How does an antibody grip a surface where charged side chains, which prefer water, sit among aromatic rings and methionines, which prefer burial? That is the problem posed by a patch of helices and loops on the probable Fe(2+)-trafficking protein of Pseudomonas syringae pv. syringae.

Target sequence: MTRTVMCRKYKEELPGLERAPYPGAKGEDIFNHVSQKAWADWQKHQTLLINERRLNMMNAEDRKFLQTEMDKFLSGEEYAQAEGYVPPEK

Starting antibody Fv: VH: EVQLVQSGAEVKKPGASVKVSCKASGYIFIRSTIHWVRQAPGQGLEWIGGIYVLFEEPFYRRKFQGRVTMTADTSTSTVYMELSSLRSEDTAVYYCARSESSYWGFEYWGQGTLVTVSS VL: DVQVTQSPSSLSASVGDRVTITCRSSESSSNSGYILPISWYLHKPGKAPQLLIYENKNLYSGVPDRFSGSGSGTDFTLTISSLQPEDFATYYCQQSRLSTPTFGQGTKVEIK

Co-folded model of the target and the binder:
Amino acid sequence: MTRTVMCRKYKEELPGLERAPYPGAKGEDIFNHVSQKAWADWQKHQTLLINERRLNMMNAEDRKFLQTEMDKFLSGEEYAQAEGYVPPEK
Amino acid sequence: EVQLVQSGAEVKKPGASVKVSCKASGYIFIRSTIHWVRQAPGQGLEWIGGIYVLFEEPFYRRKFQGRVTMTADTSTSTVYMELSSLRSEDTAVYYCARSESSYWGFEYWGQGTLVTVSS
Amino acid sequence: DVQVTQSPSSLSASVGDRVTITCRSSESSSNSGYILPISWYLHKPGKAPQLLIYENKNLYSGVPDRFSGSGSGTDFTLTISSLQPEDFATYYCQQSRLSTPTFGQGTKVEIK
């Protein structure tokens, strides 16, 4: 039986991941709130970002940029977030 | 070839701290989780915690919460584990180990670091 | 935390014997839609542990095919079809769900 989650990005019940994509609180958040589809779409987008922006994964600022973009991508609409979310400032 | 090379043996007194390093070679370091596992004399393997290198996000077994700190230095491809308030029962061989995102087995292990805590 | 318990704690065997080690989890791998990944390791004194099996039944690269893993629900097994001299060691099962991996207590395989 495939588990489902209420996907934060697509706002519907969709098949969830079989396991957290990495350990820790953020990995558990993704496991509980991000669908397989949304995660796969992020992986494709992540690859495009790395290639198009020539990100250096050994560079801490580039990793922070990628982490921020992951949060935006997986959260769905930014304005829906503004109602219930406050993006990190500074 | 992937390698994990740990710092050398340490002898410490009760109440002191120890910091063990684990240097990885290869590109897969950034997408890895580095775990720390120890084995006390006559005992089995005990997981201490880990750090997801991409986000520099540590996570610890509750037993060690408050005594352990794990950090990563991506410029040197090195992870550190610091254990404070040492006791004699912390005497053990400490291993670092790597898991990959495609499966959660610990496929690469360091050679181990003996930490001896004695008065 | 999911606990895993191995049996037996030790066994004696001869080269060529078939060896079976079991690992029981406190939580079913099929319950609640979670995957409960079980890994198996070989550990010799003075050496680092070696991964044998991951995700219950998958043979890790370079591991001889005399090793196999199986199981479902709460019960998992490691089988060595024909024990070799290099296989005398302590074996550990490990579950790796979410954020707190745990190891079994180990099974020592000794030469008879």

Every verdict on binding here comes from a computed assessment of a predicted structure, and nothing is measured. Binder residues carry H: or L: for the heavy or light chain, numbered sequentially along each. Target residues have no prefix.

## H:Ser102Pro

Does H:Ser102Pro help, hurt or make no difference? It is predicted to hurt. Neither the starting design nor this CDR-H3 mutant can be placed reliably on the target, so contacts cannot explain why. Proline removes a backbone NH and restricts the loop's shape, either of which might matter. The start remains the working design.

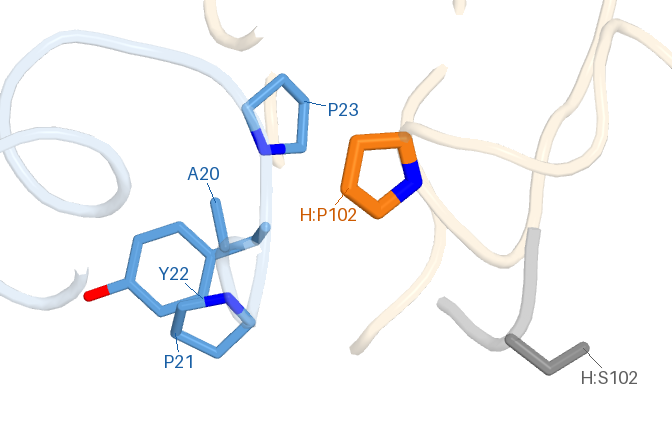
H:Ser102Pro near target Ala20 to Pro23, with the old binder laid onto the new pose, the old side chain gray, the new one orange and target residues blue. In every panel, a dashed line is a polar contact in that particular model; some don't hold up in repeat predictions, and the text doesn't count them.

## H:Trp104Met

How does H:Trp104Met look for binding? Poor: modelled binding deteriorates. A broad, rigid ring system in CDR-H3 becomes a slender, flexible chain. Lost packing surface is a plausible cause, although the placement is uncertain both before and after. Tryptophan stays.

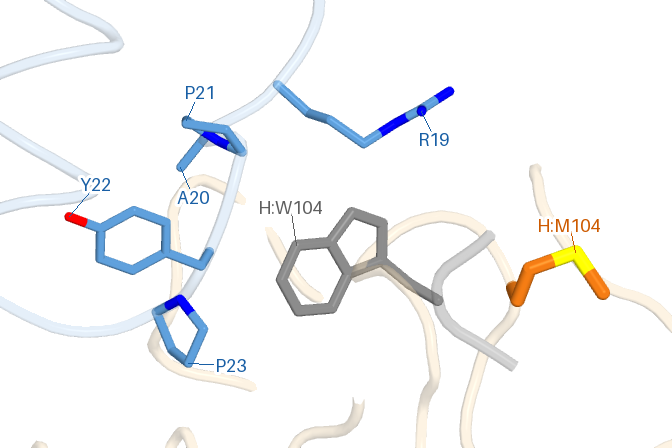
H:Trp104Met beside target residues Arg19 to Pro23.

## H:Ile30Val + L:Leu98Gly

What happens to binding when the binder carries H:Ile30Val + L:Leu98Gly? It is expected to weaken. CDR-H1 loses a methyl group and CDR-L3 an entire hydrophobic side chain. With simultaneous substitutions and no trustworthy model of the complex, neither can be singled out, and both are dropped.

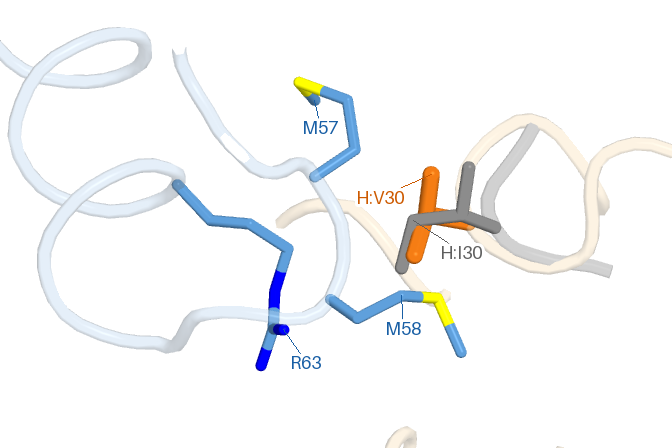
H:Ile30Val with target Met57, Met58 and Arg63.

## H:Tyr52Asp

What happens to affinity when H:Tyr52Asp is introduced? Predicted affinity falls. A large aromatic residue in CDR-H2 gives way to a short, charged one, but the binder still has no dependable orientation from which to read contacts. The working design is unchanged.

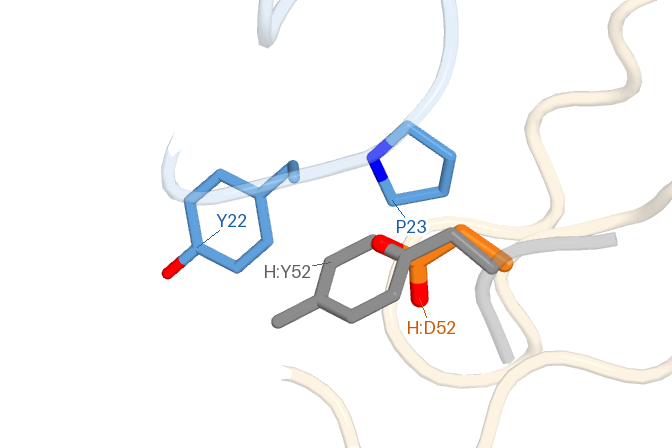
H:Tyr52Asp with target Tyr22 and Pro23.

## L:Pro37Tyr

Is L:Pro37Tyr bad news for binding? No, computed binding improves slightly. The complex now has a credible arrangement, in which the new CDR-L1 tyrosine lies against target Arg19 and hydrogen-bonds to it. Tyrosine may suit arginine because it offers both a flat face and a polar hydroxyl. This mutant becomes the working design.

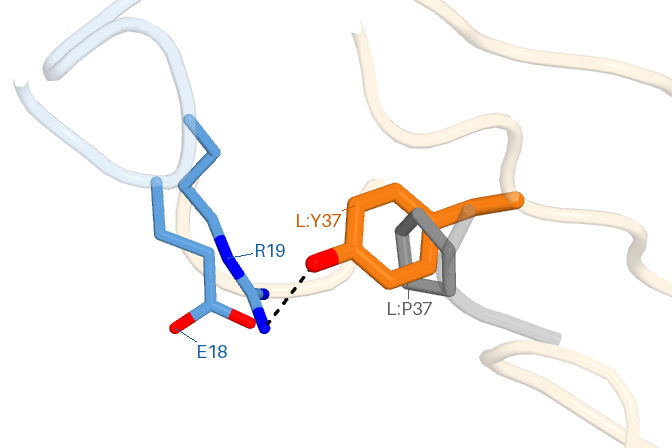
L:Pro37Tyr with target Glu18 and Arg19.

## L:Ser32Asn

Would you rate L:Ser32Asn helpful, harmful or neutral? The prediction is roughly neutral. Neither residue holds a steady contact with the target from this CDR-L1 position.

Elsewhere, H:Glu57 gains packing against target Lys26, and H:Ser102 against Tyr22 and Pro23. However, H:Ser102 loses its backbone hydrogen bond to Arg19, and L:Ser99 leaves Pro23. These shifts may offset one another, and the substitution is not adopted.

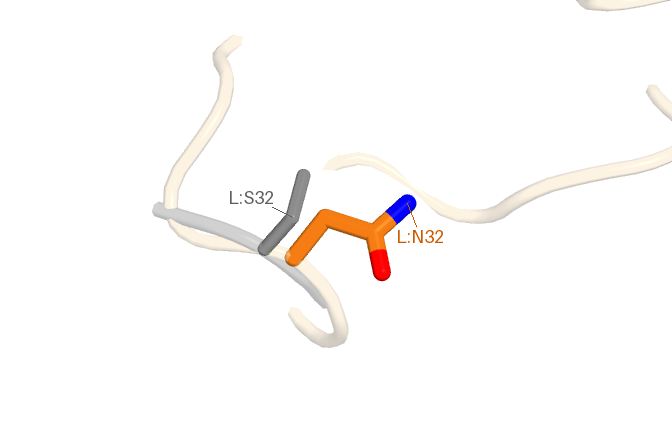
L:Ser32Asn, with no target residue near enough to be drawn.

## H:Ser102Glu + L:Leu98Tyr

How does H:Ser102Glu + L:Leu98Tyr look? Unfavorable, with weaker predicted binding. Beforehand, H:Ser102 makes a backbone hydrogen bond to target Arg19, while L:Leu98 rests against Glu28 and Phe31. Afterwards, the binder's position is uncertain. The added charge in CDR-H3 or the bulkier ring in CDR-L3 could be responsible, and neither is kept.

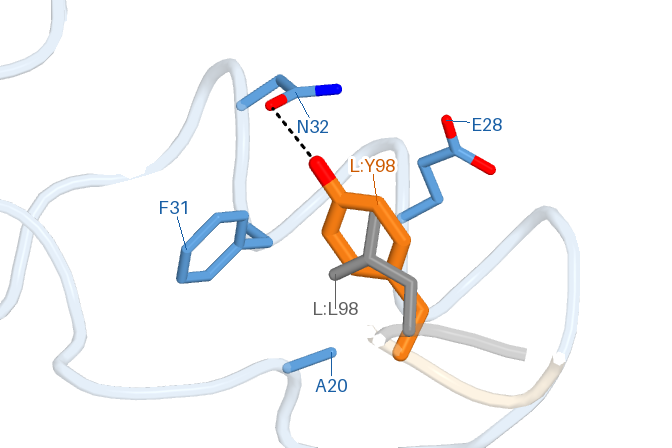
L:Leu98Tyr with target Ala20, Glu28, Phe31 and Asn32.

## L:Tyr34Ala

What becomes of binding when the binder carries L:Tyr34Ala? It is predicted to improve. This CDR-L1 tyrosine touches target Phe31 and hydrogen-bonds to target Asn32. Alanine gives up the bond but still reaches Phe31. Perhaps the small side chain lets the loop settle more comfortably against the helix, outweighing a bond that water could replace. Alanine joins the working design.

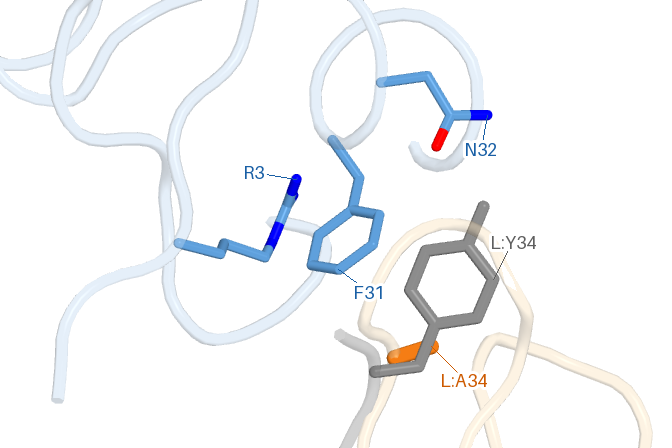
L:Tyr34Ala with target Arg3, Phe31 and Asn32.

## H:Phe55Gln

Where does affinity go when H:Phe55Gln is introduced? Modelled affinity drops sharply. The CDR-H2 phenylalanine nestles against target Tyr22, Gln67 and Met70, whereas the glutamine mutant cannot be positioned with confidence. A flexible, polar amide is probably a poor substitute for a ring buried beside aromatic and sulfur-containing neighbors. Phenylalanine stays.

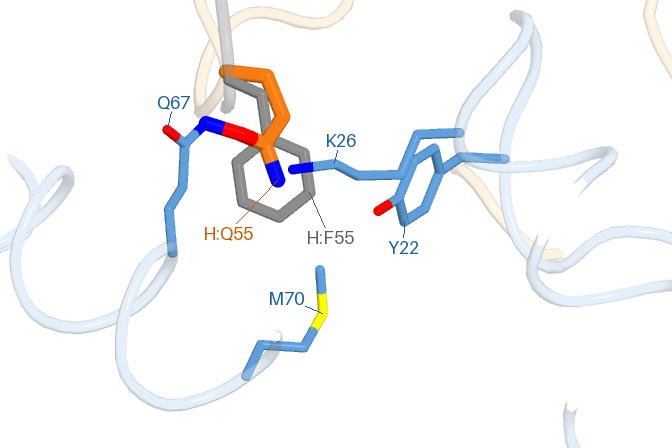
H:Phe55Gln with target Tyr22, Lys26, Gln67 and Met70.

## H:Tyr52Glu + H:Leu54Phe

Does H:Tyr52Glu + H:Leu54Phe spell trouble? No, predicted binding rises, and both CDR-H2 substitutions are carried forward. H:Glu52 keeps the tyrosine's contact with target Tyr22 and adds Pro23, which H:Thr33 stops touching. H:Phe54 retains leucine's packing and backbone hydrogen bond with Arg63, and also reaches Met57.

A ring suits methionine, and glutamate's methylene groups can provide packing, but neither substitution is tested alone. The earlier setback with the shorter aspartate at H:52 comes from a different background, so it does not establish a preference for length.

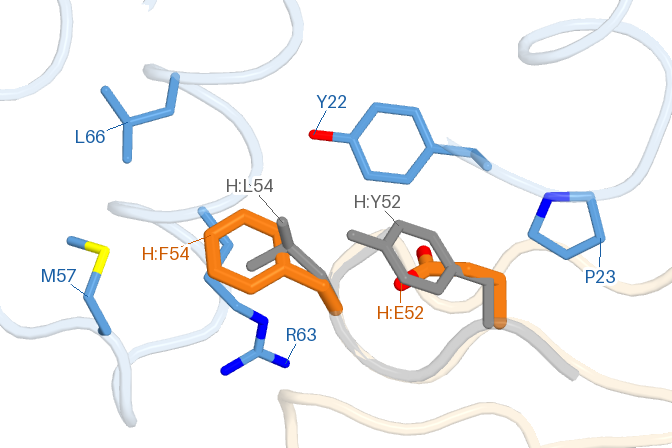
H:Tyr52Glu + H:Leu54Phe with target Tyr22, Pro23, Met57, Arg63 and Leu66.

## H:Phe59Ile

Is H:Phe59Ile a help, a hindrance or neither? It is predicted to be a severe hindrance. Both side chains meet target Pro23 and Gly24 from CDR-H2. Elsewhere, H:Phe55 loses Met70, while H:Ser102 gains Tyr22 and H:Trp104 gains Arg19.

These changes do not clearly account for so large a loss. Possibly a flat ring covers the backbone around glycine better than a branched chain can. The mutant is discarded.

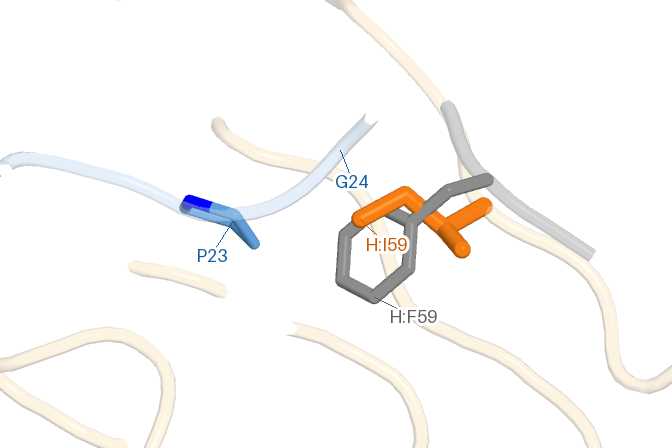
H:Phe59Ile with target Pro23 and Gly24.

## H:Phe59Leu

How does H:Phe59Leu look for binding? Very poor: computed binding deteriorates greatly. Where phenylalanine covers target Pro23 and Gly24, leucine leaves the whole complex poorly defined. Since both aliphatic replacements fare badly, hydrophobicity alone seems insufficient, and the ring's size or flatness probably matters. The working design keeps it.

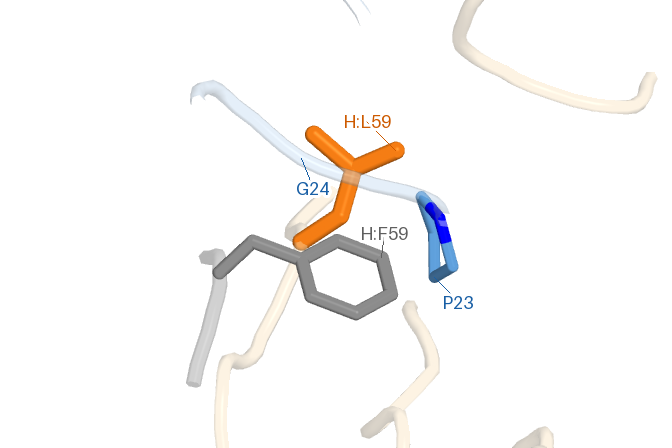
H:Phe59Leu with target Pro23 and Gly24.

## H:Ile30Val

What happens to binding with H:Ile30Val on its own? It is expected to stay about level. Isoleucine touches target Met57 and Met58, while valine touches Met58 and Arg63, and L:Tyr37 gains a hydrogen bond to Glu18. This tolerance casts suspicion on L:Leu98Gly in the earlier pair, though the background has since changed. Isoleucine is retained.

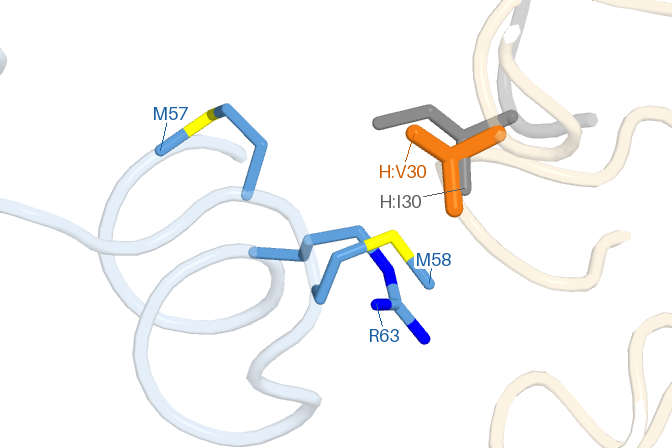
H:Ile30Val beside target Met57, Met58 and Arg63.

## L:Ser32Asn in a new background

What happens to affinity when L:Ser32Asn enters the present working design? Predicted affinity rises slightly. Serine by now makes a backbone hydrogen bond to target Arg3. Asparagine preserves it, leans on Phe31 and hydrogen-bonds to target Asn32. The intervening substitutions may have brought the loop within reach, which would explain why the same change is neutral earlier. This time it is kept.

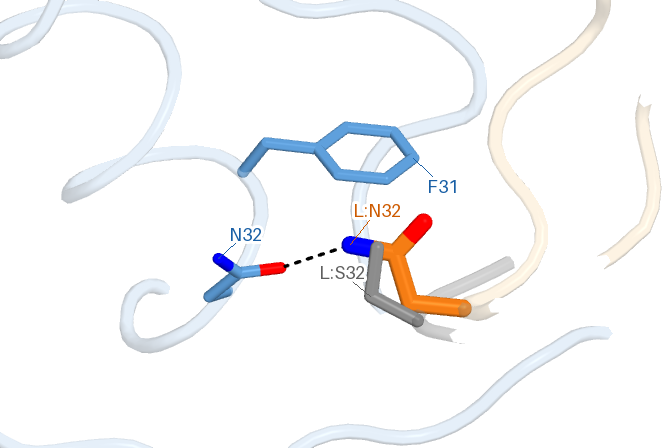
L:Ser32Asn with target Phe31 and Asn32.

## What the predictions favor

The best design overall carries H:Tyr52Glu + H:Leu54Phe + L:Ser32Asn + L:Tyr34Ala + L:Pro37Tyr. It is predicted to bind far better than the start, with moderate confidence in the modelled interface.

Its sequence: VH: EVQLVQSGAEVKKPGASVKVSCKASGYIFIRSTIHWVRQAPGQGLEWIGGIEVFFEEPFYRRKFQGRVTMTADTSTSTVYMELSSLRSEDTAVYYCARSESSYWGFEYWGQGTLVTVSS VL: DVQVTQSPSSLSASVGDRVTITCRSSESSSNNGAILYISWYLHKPGKAPQLLIYENKNLYSGVPDRFSGSGSGTDFTLTISSLQPEDFATYYCQQSRLSTPTFGQGTKVEIK

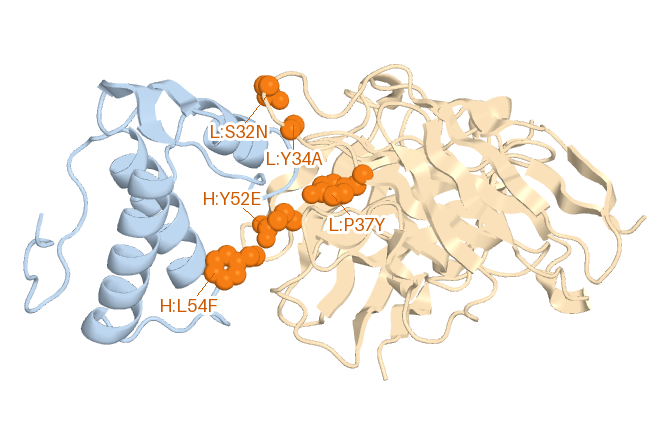
The whole final complex, with the target pale blue, the binder pale orange and side chains that differ from the start as orange spheres.

The predictions most strongly favor aromatic rings in CDR-H2: H:Phe55 against target Tyr22, Lys26, Gln67 and Met70, and H:Phe59 over Pro23 and Gly24. H:Trp104 also covers Pro23. H:Glu52 and H:Phe54 are favored as a pair, while H:30 accepts either isoleucine or valine beside Met58.

The target's arginines find acidic and aromatic partners. Arg63 forms a salt bridge with H:Glu56 and meets H:Phe54, while Arg19 forms one with L:Glu55 and meets L:Tyr37, although neither salt bridge is tested by substitution. Around Phe31, the models favor a small residue at L:34, leucine at L:98 and, once within reach, an amide at L:32.

Above all, the predictions argue against a polar replacement at H:55 or a branched aliphatic one at H:59. With less structural support, they also discourage proline at H:102, methionine at H:104 and aspartate at H:52.